Designing a nanobody against a Rothia nuclear transport factor 2 family protein

The starting design is a nanobody that rests all three CDRs and part of its framework against its target, a nuclear transport factor 2 family protein from Rothia. All structures and binding outcomes here are computed, not measured.

Target: MTPDQKLATRFEELIGYIGENNQHLIIEFLTGDFQLTLPNGAVKTAQEWIDDLDEDLFDLDEATLEDIATTAAEETGSATAQVQLVGTAYEQDVTGPHRFEATFTWTFSDWFIKSLKIIRV

Starting nanobody: EVQLVESGGGLVQPGRSLTLSCAASGFPRPVYNMGWYRQAPGKQRELVAAIVFRKITYADSVKGRFTISRDNAKNSIYLQMNSLRPEDTALYYCAAIDSTPDEDKLYWGQGTQVTVSS

Structure prediction before any mutation:
């Protein structure tokens, strides 16, 4: 599998794990410098997000991928996806359509996510 | 300035062990993403082991024999190499990636030689 093919697969897998609130698998995608940006503009570090998942503060029932686009260069990548969410995050109902925007780095022979921005559409 | 300094290489007989160390200094932030590569003469540099945040990865050829570990207080990583084989002979490089929203910067050490020979 080429790096380009692997990027789309990795992002699809991550979105699936996010919909399952699976912090154990989500954590394996993150760089140590990772940042999550929420629809309200708040930013979470990798450790903060994982702790929040463990405490059910970010608590999705479902994440359904409807469209995905990736662009991979030699050691960097970007991705967008249209995702239908069902659930709550930080006591807000986030059920409905969202756009996920992500950046990745190719290092140590795999894609790791550097940033994820979740935008309510 | 930013430096990665490897140590611990040497000449050893097959079946013996070595521990490599890599100390990182001069980084503006703690370094969370570090690993070991190796390059044998005439071959491309290949990944041996890495720690990215909480994920540890090994090359198939070293699984079960090598162990990577990290000491955050010393900003260092280590590679414990057991059951060494002649095929492990290579120049071993420490690598670190400083990943910001705008840019990835990959840093390399100068390397430490490991030679496994009778």
């Amino acid at each position: 599998m080429t790096p380009d093919q692997k990027l789309a697969t990795r992002f699809e897998e991550l979105i699936g794990y996010i919909g399952e609130n699976n912090q154990h698998l989500i954590i394996e995608f993150l760089t140590g410098d990772f940042q999550l940006t929420l629809p309200n503009g708040a930013v979470k570090t990798a450790q903060e997000w994982i702790d929040d998942l463990d405490e059910d503060l970010f608590d999705l029932d479902e994440a359904t991928l409807e469209d995905i686009a990736t662009t991979a260069a030699e050691e960097t990548g970007s991705a967008t996806a249209q995702v239908q969410l069902v659930g709550t995050a930080y006591e807000q109902d986030v059920t409905g359509p969202h756009r996920f925007e992500a950046t990745f780095t190719w290092t140590f022979s795999d894609w790791f996510i550097k940033s994820l921005k979740i935008i309510r559409v | 300035e930013v430096q990665l300094v490897e140590s611990g290489g040497g000449l050893v007989q097959p079946g013996r062990s070595l521990t490599l160390s890599c100390a990182a200094s001069g980084f503006p932030r703690p370094v969370y993403n570090m690993g070991w590569y190796r390059q044998a003469p005439g071959k491309q540099r290949e990944l041996v082991a890495a720690i990215v945040f909480r994920k540890i990865t090994y090359a198939d050829s070293v699984k079960g024999r090598f162990t990577i570990s990290r000491d955050n207080a010393k900003n260092s990583i280590y590679l414990q190499m057991n059951s060494l084989r002649p095929e492990d002979t290579a120049l071993y490089y420490c690598a670190a990636i400083d990943s910001t929203p705008d840019e990835d910067k990959l840093y390399w050490g100068q390397g430490t030689q490991v030679t496994v020979s009778s």

Numbering is sequential along each chain, not by an antibody scheme. The binder's Tyr37, Leu47, Ala50 and Val52 gather around target Phe108, while its Phe53 lies between target Ile27 and Ala46 and its Lys55 forms a salt bridge with target Asp110. CDR1 meets target Gly32, and CDR3 reaches target Asp33 and the strands carrying Thr105, Thr107 and Lys114. Each variant makes replacements in the template, the best binder design so far.

1. Gly35 in CDR1 just grazes target Phe108. Is the Gly35 to Trp version a better binder than the template? No, it is predicted to be far poorer. No reliable pose emerges, perhaps because the indole has no room beside Phe108.

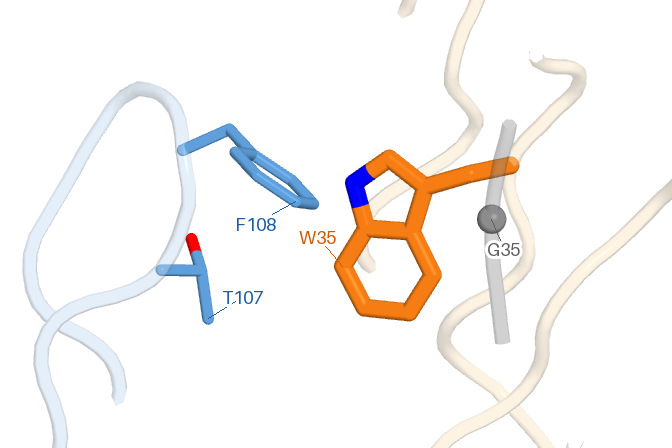
Gly35 to Trp near target Thr107 and Phe108, with the old residue gray, the new orange and the target's blue. In every panel, a dashed line is a polar contact in that particular model; the discussion ignores those that don't recur across predictions.

2. Asn33 hydrogen-bonds to the backbone of target Gly32, Arg54 contacts target Ile27 and Gln47, and Ile97 rests on target Thr107. Does a variant combining Asn33 to Ser, Gly35 to Ile, Arg54 to Leu and Ile97 to Thr retain less affinity? Yes, far less is predicted, with no dependable pose. Crowding at 35 may recur, but no replacement is isolated.

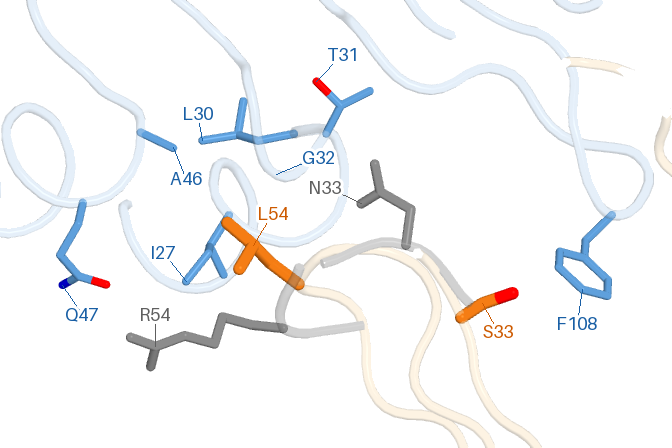
Arg54 to Leu and Asn33 to Ser near target Ile27, Gly32 and Gln47.

3. Tyr32 touches target Gly32, Val52 meets target Phe108 and Phe112, and Ser99's backbone bonds to target Asp33. Do Tyr32 to Gln, Val52 to Ile, Arg54 to Pro and Ser99 to Arg make a stronger binder? No, modelled binding is far weaker and the pose uncertain. Proline might distort CDR2, though any of the four could contribute.

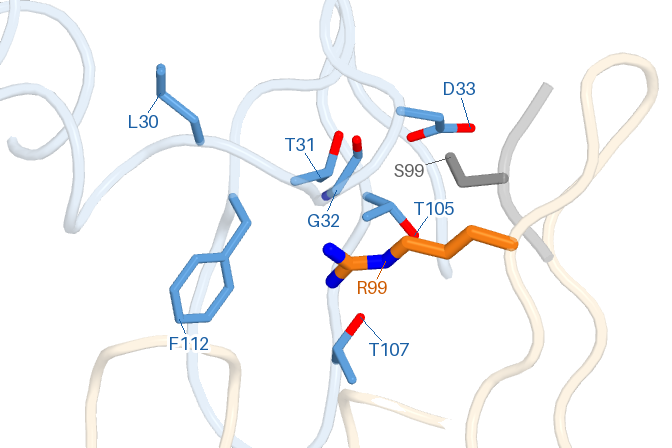
Ser99 to Arg near target Asp33 and Thr105.

4. Phe53 in CDR2 nestles among target Ile27, Leu30, Thr31, Gly32 and Ala46. Is the Phe53 to Met version better? No, it is computed to bind far more poorly and cannot be placed reliably. This patch probably suits a rigid ring better than a flexible chain.

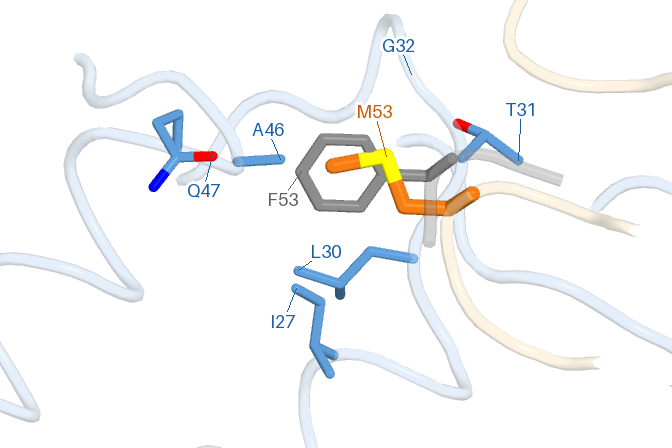
Phe53 to Met among target Ile27, Leu30 and Ala46.

5. Pro101 in CDR3 skims target Gln35 and Lys114. Does the Pro101 to Glu variant retain less affinity? No, predicted affinity is about the same, and the template stays. Glutamate only brushes Lys114, suggesting a peripheral position, although binder Thr100 loses its backbone bond to that lysine.

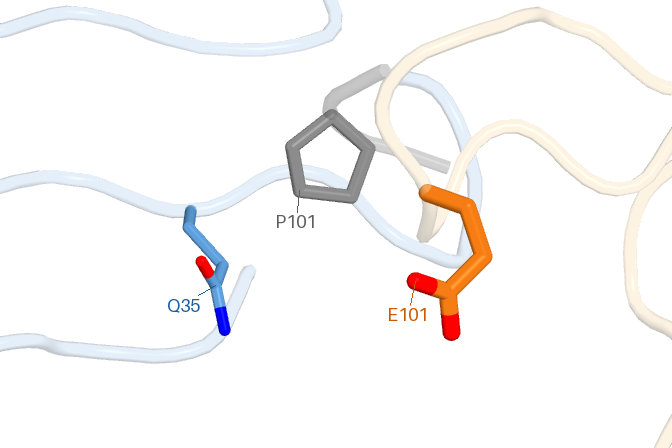
Pro101 to Glu near target Gln35.

6. Ile97 in CDR3 lies against target Thr107. Is the Ile97 to Tyr variant a stronger binder? Yes, it is predicted to be stronger and becomes the template. Tyrosine keeps that contact, reaches target Thr105 and Lys114, and hydrogen-bonds to Thr105. Its broad ring likely covers the strands more fully.

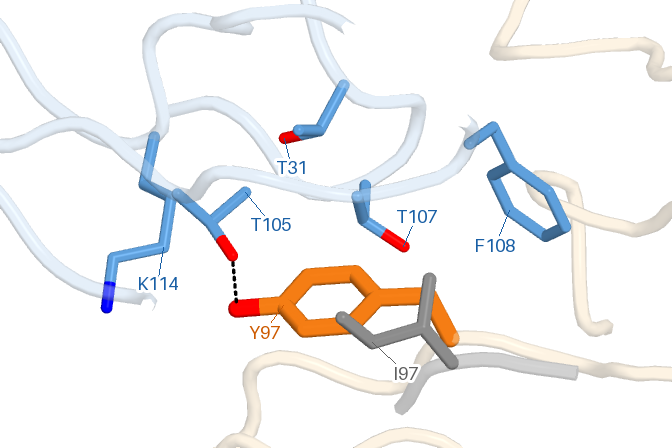
Ile97 to Tyr beside target Thr105, Thr107 and Lys114.

7. Arg29 forms a salt bridge with target Asp33, Asp98 sits near that same acid, and Phe53 and Tyr97 cover their respective patches. Do Arg29 to Gly, Phe53 to Tyr, Tyr97 to Val and Asp98 to Glu give a better binder? No, a poorer one is predicted. Tyr53 hydrogen-bonds to target Gln47, but Val97 misses target Thr105, and the salt bridges from binder positions 29 and 55 disappear. The losses may share the blame.

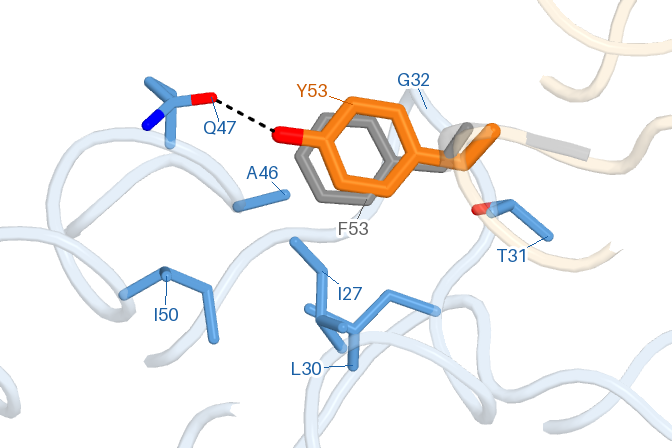
Phe53 to Tyr near target Ile27, Ala46 and Gln47.

8. Ser99 bonds to target Asp33 through backbone and side chain, and touches target Lys114. Does the Ser99 to Gly variant retain less affinity? No, it is computed to hold more and is carried forward. Only the backbone bond remains, so contacts do not explain the gain; glycine may let CDR3 bend more comfortably.

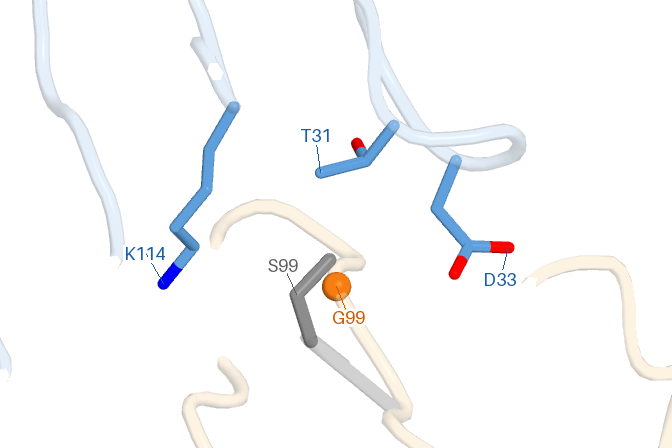
Ser99 to Gly near target Asp33 and Lys114.

9. Ala50 in CDR2 abuts target Phe108. Is the Ala50 to Ile variant stronger? No, its predicted binding is far weaker. Isoleucine still meets the ring, but binder Ala95 no longer does, and binder Lys55 loses its salt bridge. The extra bulk probably shifts the fit.

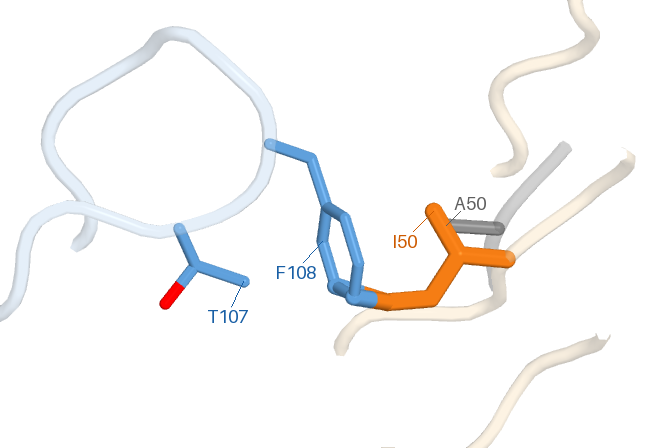
Ala50 to Ile beside target Thr107 and Phe108.

10. Lys55 contacts target Glu28, Asp110 and Phe112, while Tyr97 covers target Thr105, Thr107 and Phe108. Asp102 has no lasting partner, and Glu103's backbone bonds to target Lys114. Do Lys55 to Arg, Tyr97 to Ile, Asp102 to Ser and Glu103 to Asp make a better binder? No, it is modelled as far poorer, without a trustworthy pose. Undoing the helpful tyrosine plausibly contributes.

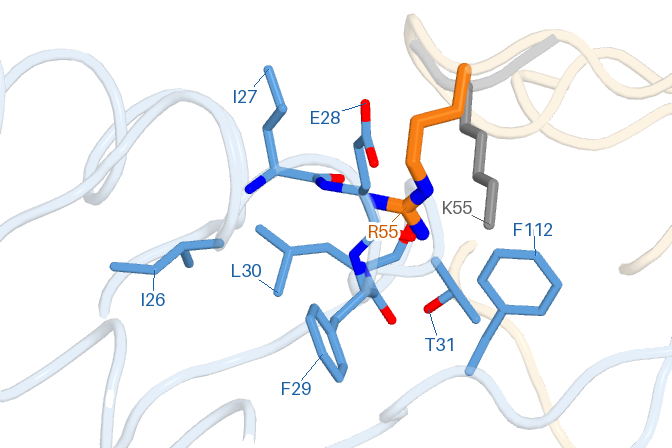
Lys55 to Arg, laid onto the template's pose, near target Glu28 and Phe112.

11. Tyr32 rests on target Gly32, and Asn33 bonds to target Gly32 and Asp33. Met34 and Leu106 graze target Phe108, the leucine also skimming target Thr107. Does combining Tyr32 to Glu, Asn33 to Asp, Met34 to Arg and Leu106 to Glu leave less affinity? No, more is predicted, and all four enter the template. Binder Asp33 keeps the Gly32 bond and meets target Thr31, Glu106 hydrogen-bonds to target Thr107, and binder Thr100 gains a backbone bond to target Asp33. Together these may outweigh repulsion near target Asp33 and Glu75, and Tyr97's lost hydrogen bond to target Thr105.

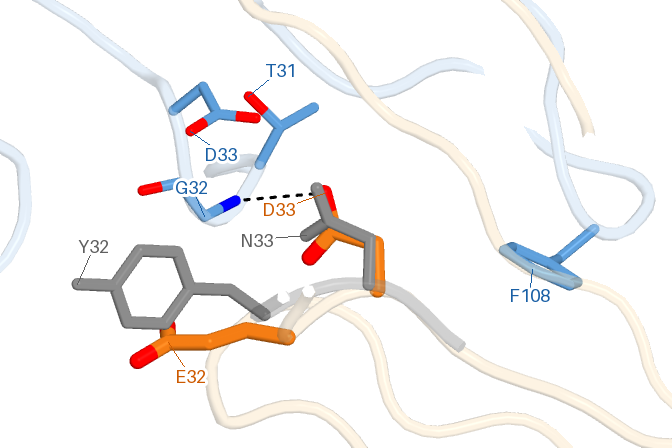
Asn33 to Asp and Tyr32 to Glu near target Thr31, Gly32 and Asp33.

12. Glu32 and Arg34 lightly touch target Gly32 and Phe108 respectively, Val52 meets target Phe108 and Phe112, and Gly99 bonds to target Asp33. Is a variant with Glu32 to Gln, Arg34 to Thr, Val52 to Thr and Gly99 to Arg stronger? No, computed binding is far weaker, with no settled pose. Polarity at 52 or bulk at 99 could be responsible.

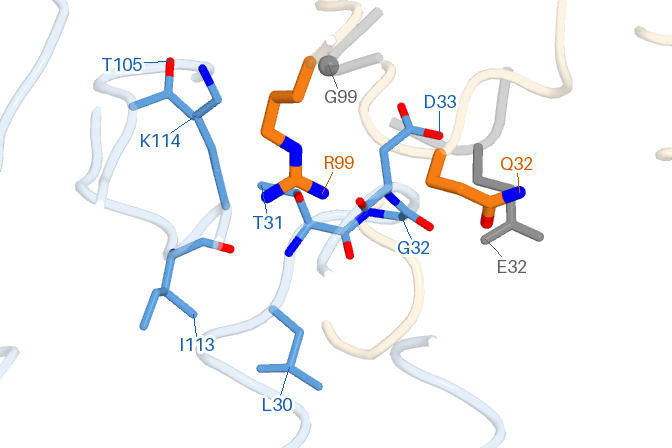
Gly99 to Arg and Glu32 to Gln, laid onto the template's pose, near target Gly32, Asp33 and Lys114.

13. Pro30 in CDR1 makes no consistent target contact. Is the Pro30 to Ile version better? No, it is predicted to bind far more poorly. Isoleucine finds no partner either, yet the binder's Lys55 salt bridge and Glu106 hydrogen bond vanish. Proline may help hold the loop's shape.

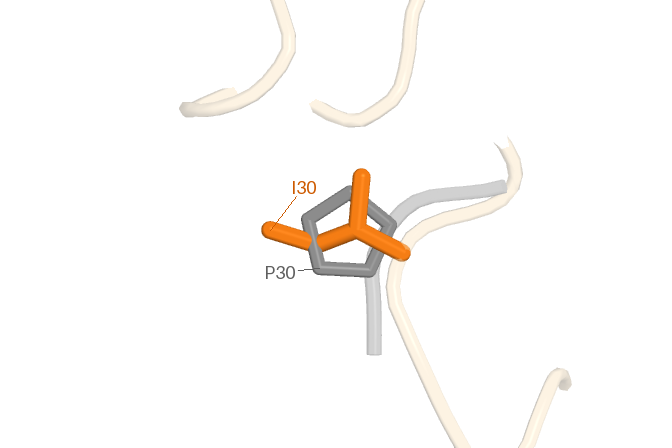
Pro30 to Ile, with no target residue close enough to draw.

14. Gly99 bonds through its backbone to target Asp33. Does the Gly99 to Asn variant retain less affinity? Yes, less is expected. Asparagine leans on target Thr31 instead, and binder Asp104 loses its salt bridge to target Lys114. CDR3 seems to rearrange around the side chain, and its new backbone bonds to Lys114 apparently fail to compensate.

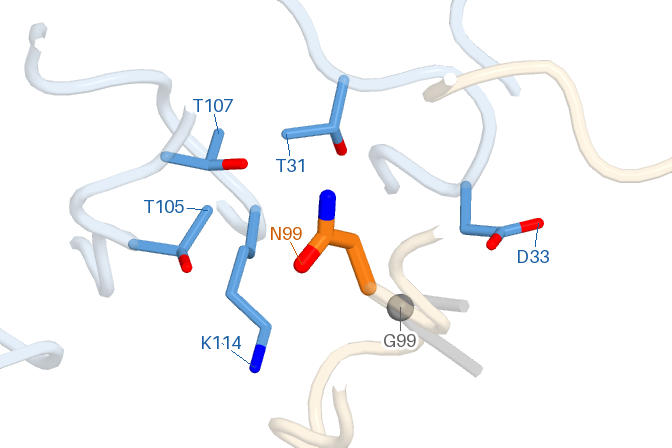
Gly99 to Asn near target Thr31, Asp33 and Lys114.

15. Ala95, at the base of CDR3, touches target Phe108. Is the Ala95 to Trp variant stronger? No, modelled binding is far weaker. Tryptophan keeps the contact, but binder Tyr97 leaves target Thr107 and the Lys55 salt bridge breaks, suggesting overcrowding.

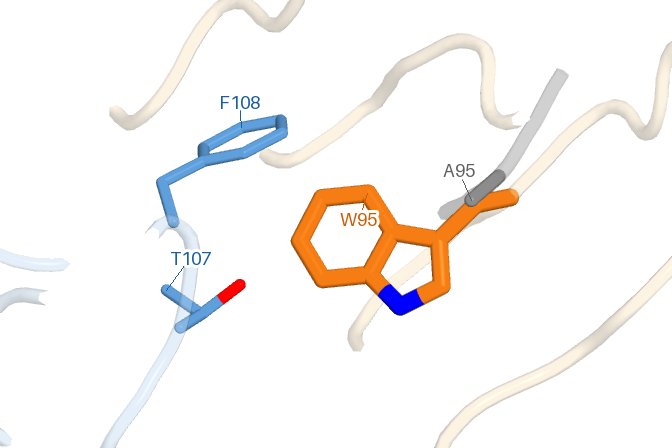
Ala95 to Trp beside target Thr107 and Phe108.

16. Binder Asp33 meets target Thr31 and bonds to the backbone of target Gly32, near the target's own Asp33. Is the Asp33 to Tyr version better? No, it is predicted to be far poorer, with no convincing pose. Although it removes a like charge, the ring is probably too large here.

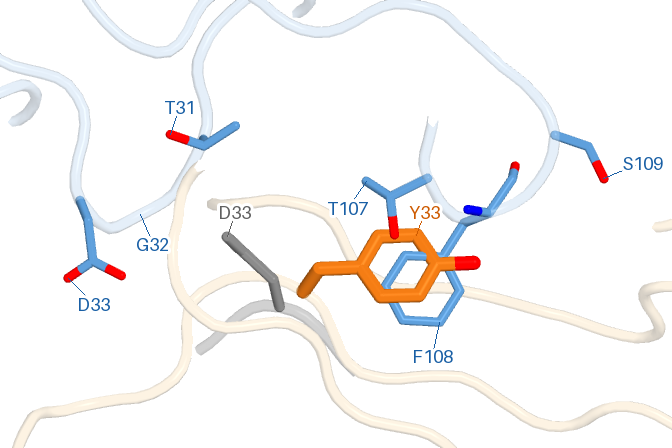
Binder Asp33 to Tyr, laid onto the template's pose, near target Thr31, Gly32 and Phe108.

17. Tyr97 spans target Thr105, Thr107 and Phe108. Does the Tyr97 to Val variant retain less affinity? Yes, it is computed to retain less. Valine reaches only Phe108. Since the template's tyrosine already lacks its hydrogen bond, its advantage likely lies in coverage.

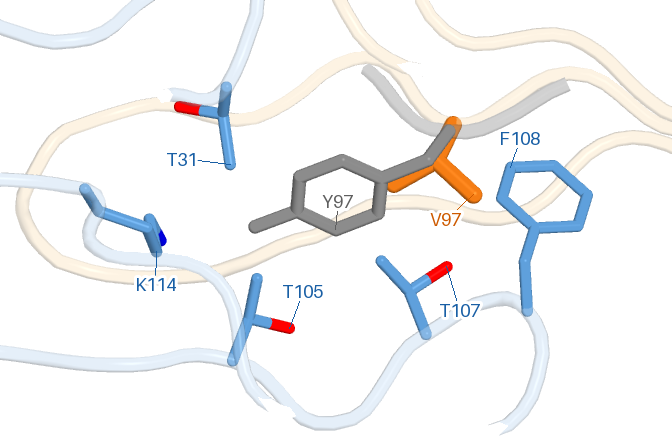
Tyr97 to Val near target Thr105, Thr107 and Phe108.

18. Arg34 skims target Phe108, Phe53 fills the patch by target Ile27, Tyr97 covers the strand, and Asp98 neighbours target Asp33. Do Arg34 to Met, Phe53 to Tyr, Tyr97 to Val and Asp98 to Glu make a stronger binder? No, a far weaker one is predicted. Tyr53 hydrogen-bonds to target Gln47, while Met34 and Glu98 make only glancing contact. Val97 again misses the threonines, but costs less alone, so the other replacements probably add to the loss.

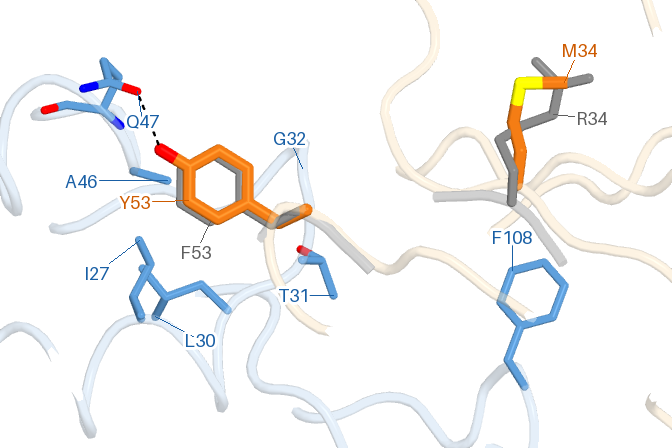
Phe53 to Tyr and Arg34 to Met near target Ile27, Gln47 and Phe108.

The best design is variant 11, with a confidently modelled interface and far better predicted binding than the start. It carries Tyr32 to Glu, Asn33 to Asp, Met34 to Arg, Ile97 to Tyr, Ser99 to Gly and Leu106 to Glu.

Final nanobody: EVQLVESGGGLVQPGRSLTLSCAASGFPRPVEDRGWYRQAPGKQRELVAAIVFRKITYADSVKGRFTISRDNAKNSIYLQMNSLRPEDTALYYCAAYDGTPDEDKEYWGQGTQVTVSS

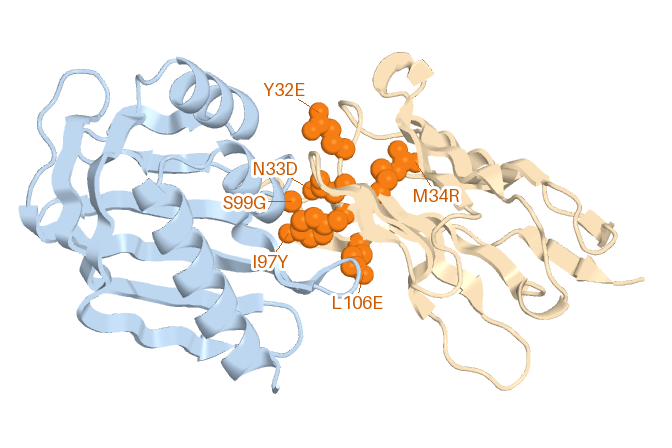
The final complex, with the target pale blue, the binder pale orange and the replaced side chains as orange spheres.

The predictions favor a binder that cradles target Phe108 with Tyr37, Leu47 and Val52 while keeping positions 35, 50 and 95 small. They favor phenylalanine at 53, tyrosine at 97 across the target's strand, and Pro30 and Gly99, probably for loop shape. Around this core, the binder's Arg29, Lys55 and Asp104 pair with target Asp33, Asp110 and Lys114 respectively. A compact polar residue at 33 and glutamate at 106 supply hydrogen bonds, though their replacements are favored only as part of a group. The changes to avoid, on these predictions, are added bulk around target Phe108 or at binder positions 33 and 99, loss of the ring at 53 or 97, and replacing Pro30 merely because it lacks a target contact.